A protein surface built largely from beta strands poses a mixed chemical problem. Exposed backbone needs hydrogen-bond partners, greasy side chains favor burial, and the charged groups among them need water or an opposite charge. Our target, an adenine methyltransferase from Eubacteriales, presents all three to a 78-residue minibinder. Every structure and binding outcome here is computed, not measured.

Target sequence: MSTEKSRMHIEERRIFRYTRADAWEYTISQVDVMEGVEKGNVRCLYFNTPGMHADTIVDSCFLTVSQECIDQIRNVMLNHLDICRYDKIEFPAVLDGFINTFEFAPDKSFSNIITVFNISAFRDGANVAIFGNPPYKGKAVLNLFDEISNILLVHGVSPKYLALDSSASV

Starting binder: MATKYEVKDVKLSNGKELEDVEVEYEVDEDTGNEIYTFEFDAEDDESKTYEIELIVVQYNKKGKPIDISIFKLTLKLN

This is the structural model for those sequences.
């Protein structure tokens, strides 16, 4: 019987995170895009957070992706840095629904987090003028996410982790 | 600001749990890359290859969880 310890070394950097939470933060879906040395990983979590702690994983997905995939996602963000820099998106005064959070960190010199309440309200055909918000900022972030989401879908991320609101559960 | 990293949950492909899993975290100041080092005891059993799922929680200095990450590692024993 061996008692020697095993050791694993992981060097990576998160370039993008998408989080969807219900307004009461009981259920959270999270997608992380991680750049490693010569390849990347996409990690998806769906978990319940009773109270203030994340302690129950309901479902997860792990994908190893090529550097090309990572470069595609980075380039989407780099081509839209003006959108990635948005400080504040106007809040529709909806007390329930979903909180959509986006972390954009295409390189080590830039990192920004944008939280948009109920971002699906900015989709085409939705009432994007709810409460007098400037609809182009929320719409621009949504369009940026759609580009990243399409890349992730092509690489096998289940749509449930990329949904903006209630999604088909597993 | 001091942060603390804790391995919250460990699952093996054979259904057992590892209890002695340590994590060290650092940032390479030159590249900005995050470096996680996991250290754990592996027990002999029928399988020499394990898939290990780890949940790592980062806490701020007030003890509030501020980040959650999940890792999936393949460990090979000889």
């Amino acid at each position: 019987m061996s008692t020697e310890k095993s050791r694993m070394h992981i060097e990576e950097r998160r370039i993008f995170r998408y989080t969807r939470a219900d307004a009461w933060e009981y259920t959270i879906s999270q997608v992380d895009v991680m750049e490693g040395v010569e390849k990347g990983n996409v990690r998806c979590l769906y978990f319940n957070t009773p109270g203030m702690h994340a302690d129950t994983i309901v479902d997860s997905c792990f994908l190893t992706v090529s550097q090309e995939c990572i470069d595609q996602i980075r380039n989407v963000m780099l081509n839209h840095l003006d959108i990635c820099r948005y400080d504040k998106i106007e809040f529709p005064a909806v007390l329930d629904g979903f909180i959509n959070t986006f972390e954009f960190a295409p390189d080590k010199s830039f990192s920004n987090i944008i939280t948009v309440f109920n971002i699906s309200a900015f989709r085409d055909g939705a009432n994007v003028a709810i409460f007098g918000n400037p609809p182009y900022k929320g719409k621009a972030v949504l369009n940026l996410f759609d580009e990243i989401s399409n890349i992730l879908l092509v690489h096998g991320v289940s749509p449930k982790y990329l949904a903006l609101d209630s999604s088909a559960s597993v | 600001m001091a942060t603390k990293y804790e391995v919250k949950d460990v699952k093996l492909s054979n259904g057992k749990e590892l209890e002695d899993v340590e994590v060290e975290y650092e940032v390479d100041e030159d590249t900005g890359n995050e470096i996680y080092t996991f250290e754990f005891d592996a027990e002999d059993d029928e399988s020499k290859t394990y898939e290990i799922e780890l949940i790592v929680v980062q806490y701020n200095k007030k003890g509030k969880p501020i980040d959650i990450s999940i890792f999936k590692l393949t460990l090979k024993l000889n």

In the starting model, the binder's third strand pairs backbone to backbone with target residues Ser6 through Glu12. Its fifth strand lies across hydrophobic side chains, including the target's Met8, Ile10, Leu45 and Phe62. Mutations are always made in the current lead, and residues belong to the binder unless assigned to the target.

Following methionine 1 to aspartate and threonine 37 to aspartate, how does the binder compare with the starting design?

Result: It is predicted to bind better and becomes the current lead. On the third strand, Thr37 only grazes the target's Arg7, Met8 and His9, whereas Asp37 hydrogen-bonds to that histidine. Position 1 makes no lasting contact either way, so the new bond is a plausible, though unisolated, explanation.

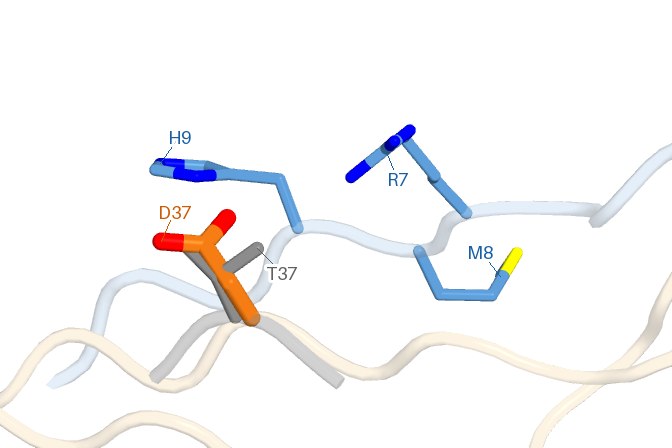
Threonine 37 to aspartate, with the old side chain gray, the new one orange, and target residues Arg7, Met8 and His9 blue. Throughout, dashed lines are the polar contacts of just the one model drawn; a bond that most other predictions lack is treated as absent in the text.

Would glutamate 34 to isoleucine with isoleucine 68 to valine count as affinity maturation?

Result: No, predicted affinity erodes, and neither is kept. Ile34 preserves the backbone bond to the target's Glu12 but cannot form glutamate's salt bridge to target Arg14. On the fifth strand, the shorter Val68 still reaches the target's Leu45 but loses its Ile57. Either loss could matter.

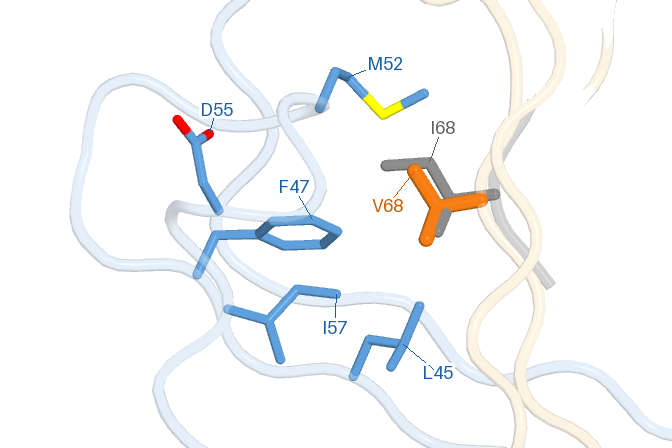
Isoleucine 68 to valine, near the target's Leu45, Phe47 and Ile57.

Is a variant with asparagine 33 to aspartate, lysine 72 to tyrosine and leucine 73 to serine an upgrade or a downgrade?

Result: A large predicted downgrade, so the lead stands. In the lead, Asn33 hydrogen-bonds to target Glu11, Lys72 rests on target Phe62, and Leu73 covers the target's Met8 and Ile10. The variant cannot be placed reliably, so repulsion between Asp33 and that glutamate remains a guess.

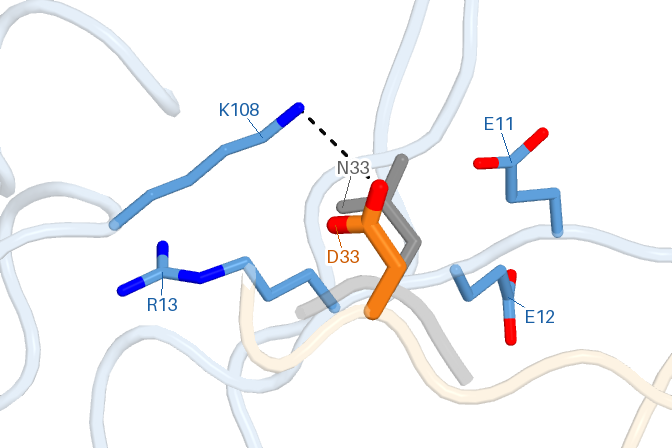
Asparagine 33 to aspartate, near the target's Glu11, Glu12, Arg13 and Lys108.

Do threonine 31 to glutamate, asparagine 33 to tyrosine, phenylalanine 40 to serine and serine 69 to glutamate strengthen the binder's hold?

Result: No, modelled binding is much weaker, and the set is dropped. No trustworthy complex emerges. Thr31 and Ser69 hardly engage the target, but Asn33 bonds to target Glu11 and Phe40 lies against the target's Ser6 and Met8. Changing both may loosen the paired strand at each end.

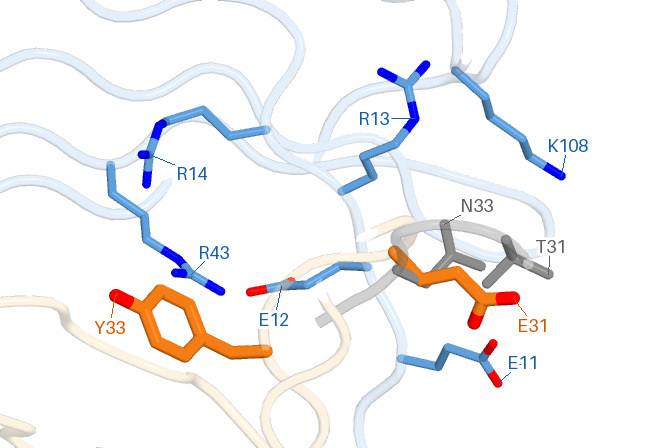
Asparagine 33 to tyrosine and threonine 31 to glutamate, overlaid on the earlier pose near the target's Glu11, Arg13 and Lys108.

After leucine 18 to glycine and lysine 72 to tyrosine, how does binding compare with the current lead?

Result: It is predicted to be worse, so both are discarded. Tyr72 sits against target Phe62 as lysine does, and loop position 18 has no stable target contact. The contacts do not explain the decline, although glycine could make the binder's own fold floppier.

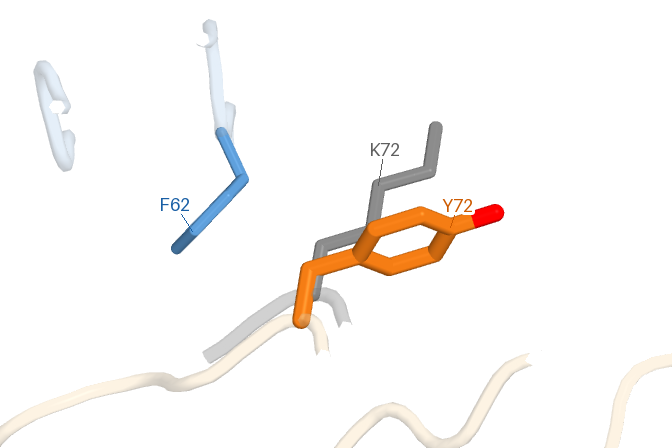
Lysine 72 to tyrosine, beside the target's Phe62.

Would aspartate 37 to histidine with phenylalanine 38 to methionine mature affinity?

Result: No, computed affinity falls sharply, and the lead is unchanged. Both positions sit midway along the paired strand, where Asp37 bonds to target His9 and Phe38 leans on target Ile10. Losing the carboxylate or the rigid ring might unsettle that pairing, but the variant yields no dependable arrangement to inspect.

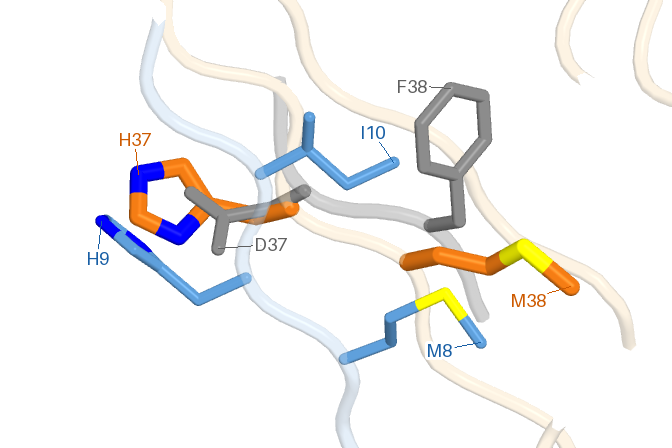
Phenylalanine 38 to methionine and aspartate 37 to histidine, with the target's Met8, His9 and Ile10.

Should threonine 31 to aspartate, glutamate 34 to aspartate, aspartate 37 to threonine and isoleucine 70 to tyrosine be considered a step up or down?

Result: A predicted step down, and none carries forward. Asp31 brings a negative charge near target Glu11, while the shorter Asp34 loses the salt bridge to target Arg14. Thr37 keeps a hydrogen bond to target His9, so that bond does not require aspartate. Tyr70 trades packing against the target's Arg43 for its Ser60 and Phe62. Poorer electrostatics is a reasonable suspect.

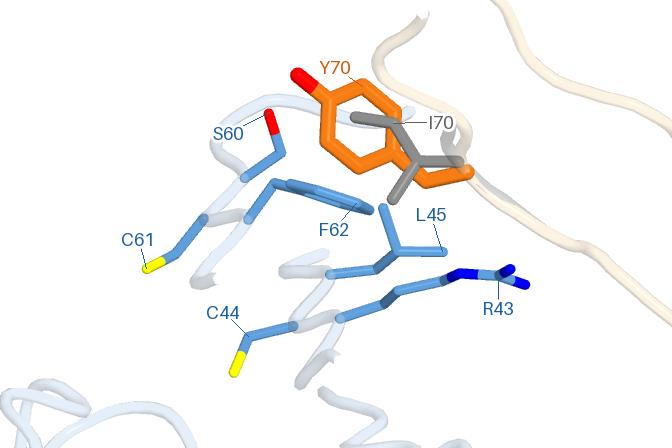
Isoleucine 70 to tyrosine, among the target's Arg43, Leu45, Ser60 and Phe62.

Do phenylalanine 71 to valine and leucine 75 to glutamine tighten the binder's grip?

Result: No, predicted binding weakens greatly, and the lead stays. Val71 still meets target Arg43, with less surface to offer. Gln75 loses leucine's contact with target Ser6 and sets a polar side chain against target Met8. Thinner hydrophobic cover from the fifth strand may be responsible.

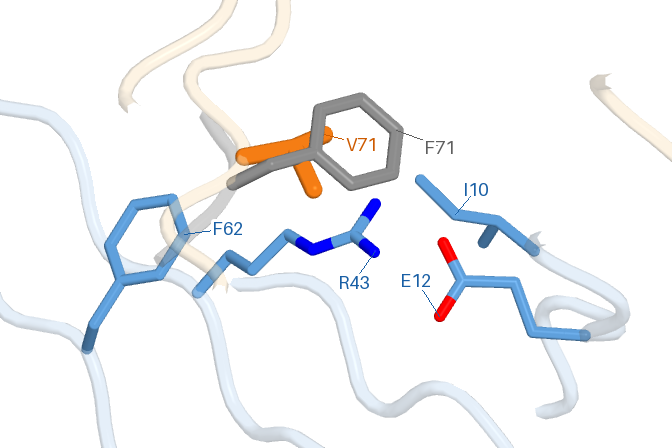
Phenylalanine 71 to valine, near the target's Ile10, Arg43 and Phe62.

With aspartate 37 to threonine, asparagine 60 to aspartate, isoleucine 68 to serine and isoleucine 70 to glutamate, how does the binder compare?

Result: It is expected to bind far worse and is set aside. Its placement is uncertain. In the lead, both isoleucines touch target Leu45, and Ile68 also reaches target Ile57. A small hydroxyl side chain and a charged one probably suit that greasy patch poorly, though the other mutations may contribute.

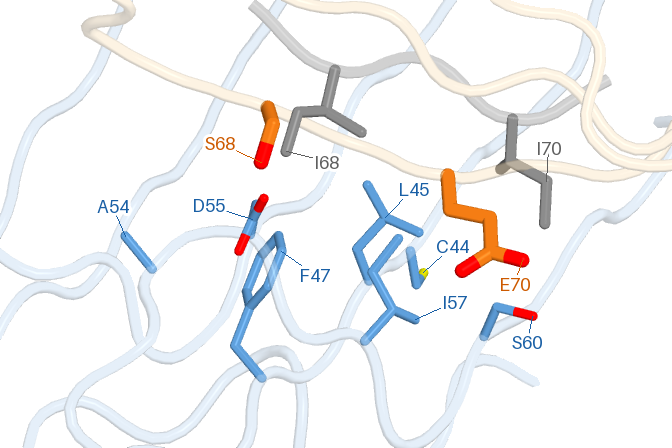
Isoleucine 68 to serine and isoleucine 70 to glutamate, overlaid on the earlier pose near the target's Leu45, Phe47 and Ile57.

Are leucine 54 to isoleucine, serine 69 to alanine and leucine 73 to aspartate an affinity-maturing combination?

Result: Yes, predicted affinity improves, and all three enter the lead. Ile54, on the fourth strand, gains a contact with target Met8, while position 69 still only brushes target Arg43. Asp73 keeps the target's Met8 but gives up its Ile10, so leucine is not essential here. The new packing may compensate, but no mutation can be credited alone.

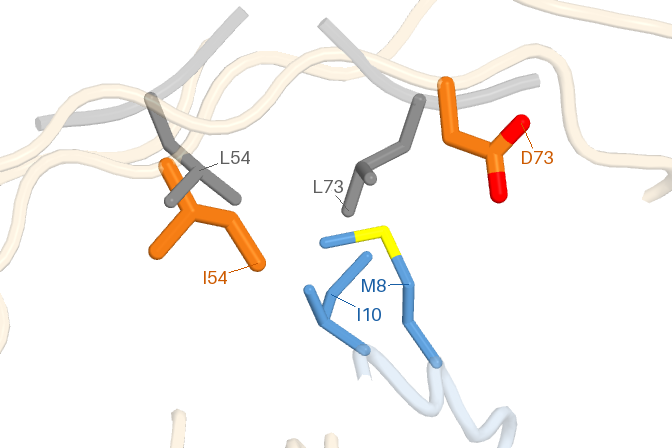
Leucine 73 to aspartate and leucine 54 to isoleucine, with the target's Met8 and Ile10.

Do glutamate 43 to phenylalanine, valine 56 to alanine, isoleucine 66 to valine and lysine 76 to leucine amount to an upgrade or a downgrade?

Result: A predicted upgrade, and the new lead. None of the new side chains contacts the target consistently. Elsewhere, Tyr36 settles against target Ile10 and Ala42 gains a backbone bond to target Glu4, suggesting an indirect effect.

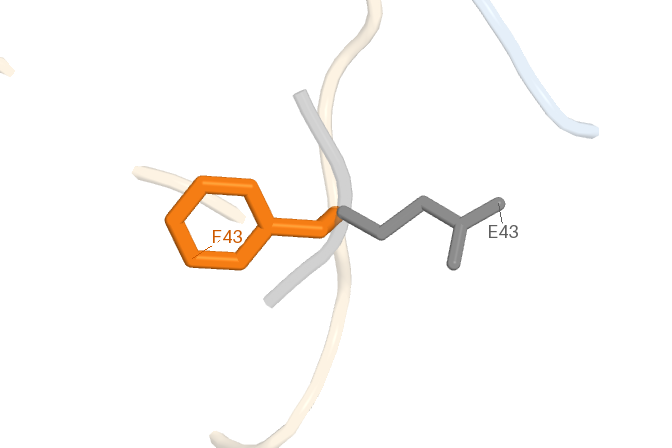
Glutamate 43 to phenylalanine, with no target residue close enough to draw.

Do aspartate 9 to serine, glutamate 19 to lysine and phenylalanine 43 to glutamate strengthen binding?

Result: No, modelled binding stays roughly level, and the current lead is retained. These positions lack persistent target contacts before and after. Phe40 picks up target Met8 without an evident net benefit.

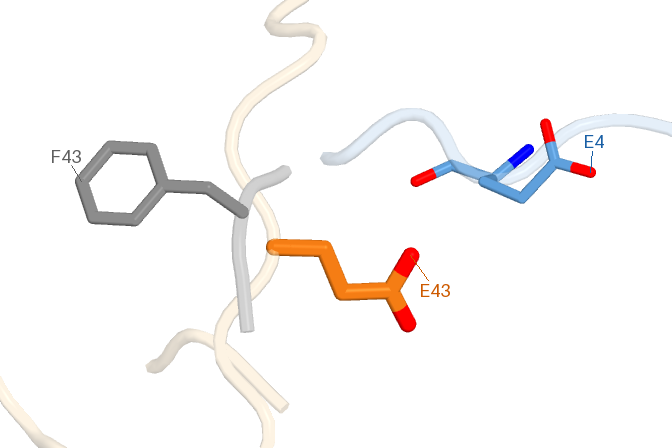
Phenylalanine 43 to glutamate, near the target's Glu4.

Following glycine 32 to tryptophan, phenylalanine 40 to aspartate and aspartate 44 to glutamate, how does the binder fare against the lead?

Result: Predicted binding is far worse, and the variant is rejected. No convincing bound structure appears. Asp40 removes the ring that rests on target Ser6, while Trp32 adds bulk where glycine skims target Arg13. Both polar replacements of Phe40 accompany large losses, though neither is tested alone.

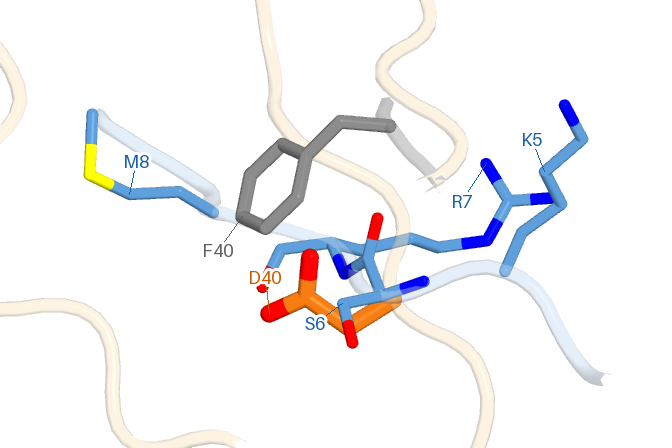
Phenylalanine 40 to aspartate, overlaid on the earlier pose beside the target's Lys5, Ser6, Arg7 and Met8.

Would glutamate 34 to leucine, aspartate 44 to alanine and aspartate 67 to histidine mature affinity?

Result: No, computed affinity drops steeply, so the lead holds. Asp67 forms salt bridges with the target's Arg14 and Arg17, which His67 scarcely reaches. Leu34 keeps its backbone bond to target Glu12, but the binder shifts position. Losing the charge that complements those arginines is a likely contributor.

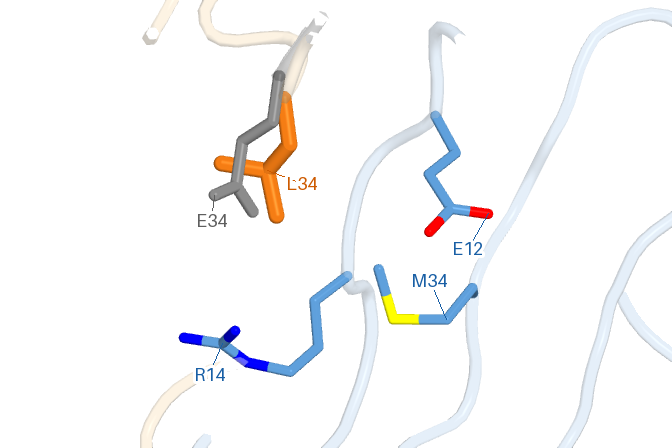
Glutamate 34 to leucine, near the target's Glu12, Arg14 and Met34.

Is the combination of tyrosine 36 to phenylalanine, phenylalanine 38 to leucine and aspartate 67 to lysine a step up or down?

Result: A large step down in the predictions, and it is not kept. The lead's Tyr36 and Phe38 cover the target's Ile10 and Met8, respectively. Altering them could disturb that fit, and Lys67 would face the two target arginines with a like charge. Without a reliable complex, both ideas are inferences.

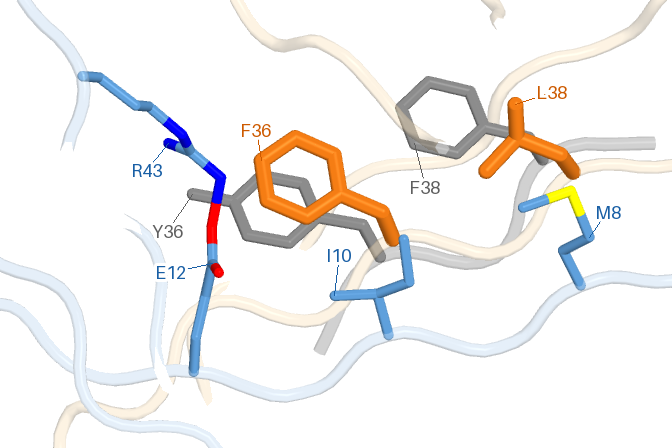
Tyrosine 36 to phenylalanine and phenylalanine 38 to leucine, with the target's Met8, Ile10, Glu12 and Arg43.

Do aspartate 9 to serine, valine 21 to alanine and phenylalanine 43 to glutamate strengthen the binder's hold?

Result: Yes, predicted binding strengthens, and all three are adopted. Glu43 now touches target Ser2, Phe40 gains target Met8, and Leu75 regains target Ser6, although Ala42 loses its backbone bond. Ser9 and Glu43 give no gain when combined with Lys19, which points to Ala21 or to retaining Glu19. Neither loop position holds a target contact, so any benefit is presumably indirect.

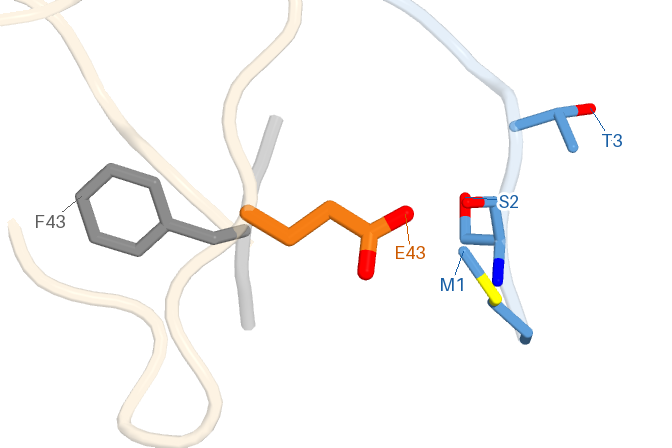
Phenylalanine 43 to glutamate, near the target's Met1, Ser2 and Thr3.

This variant is the best overall, with a confidently modelled interface and far better predicted binding than the start. It carries Asp1, Ser9, Ala21, Asp37, Ile54, Ala56, Val66, Ala69, Asp73 and Leu76, while position 43 is back to its original glutamate.

Final binder: DATKYEVKSVKLSNGKELEDAEVEYEVDEDTGNEIYDFEFDAEDDESKTYEIEIIAVQYNKKGKPVDIAIFKDTLLLN

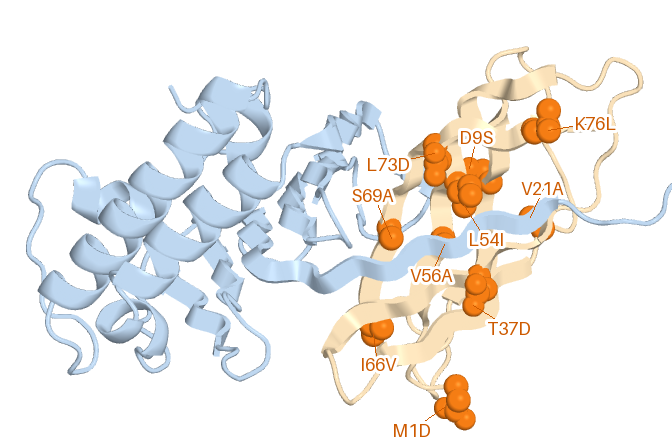
The final complex, with the target pale blue, the binder pale orange, and side chains that differ from the start as orange spheres.

So what does this target want? The predictions favor a strand, binder positions 34 to 40, paired along the target's Ser6 to Glu12. Aromatic Tyr36, Phe38 and Phe40 cover the target's Ile10, Met8 and Ser6, with Ile54 joining at the methionine. Hydrogen-bonding side chains at 33 and 37 meet the target's Glu11 and His9. On the fifth strand, the favored pattern is an acid at 67 facing the target's Arg14 and Arg17, isoleucines at 68 and 70 over target Leu45, and sizeable hydrophobic residues at 71 and 75.

Because the mutations come in groups, the cautions are provisional. The predictions argue against polar replacements at 40, 68, 70 and 75, removing the acid at 67, exchanging the rings at 38 and 71, and adding negative charge near target Glu11. Positions away from the interface also deserve attention, since predicted binding can improve even when none of the new side chains makes a lasting target contact.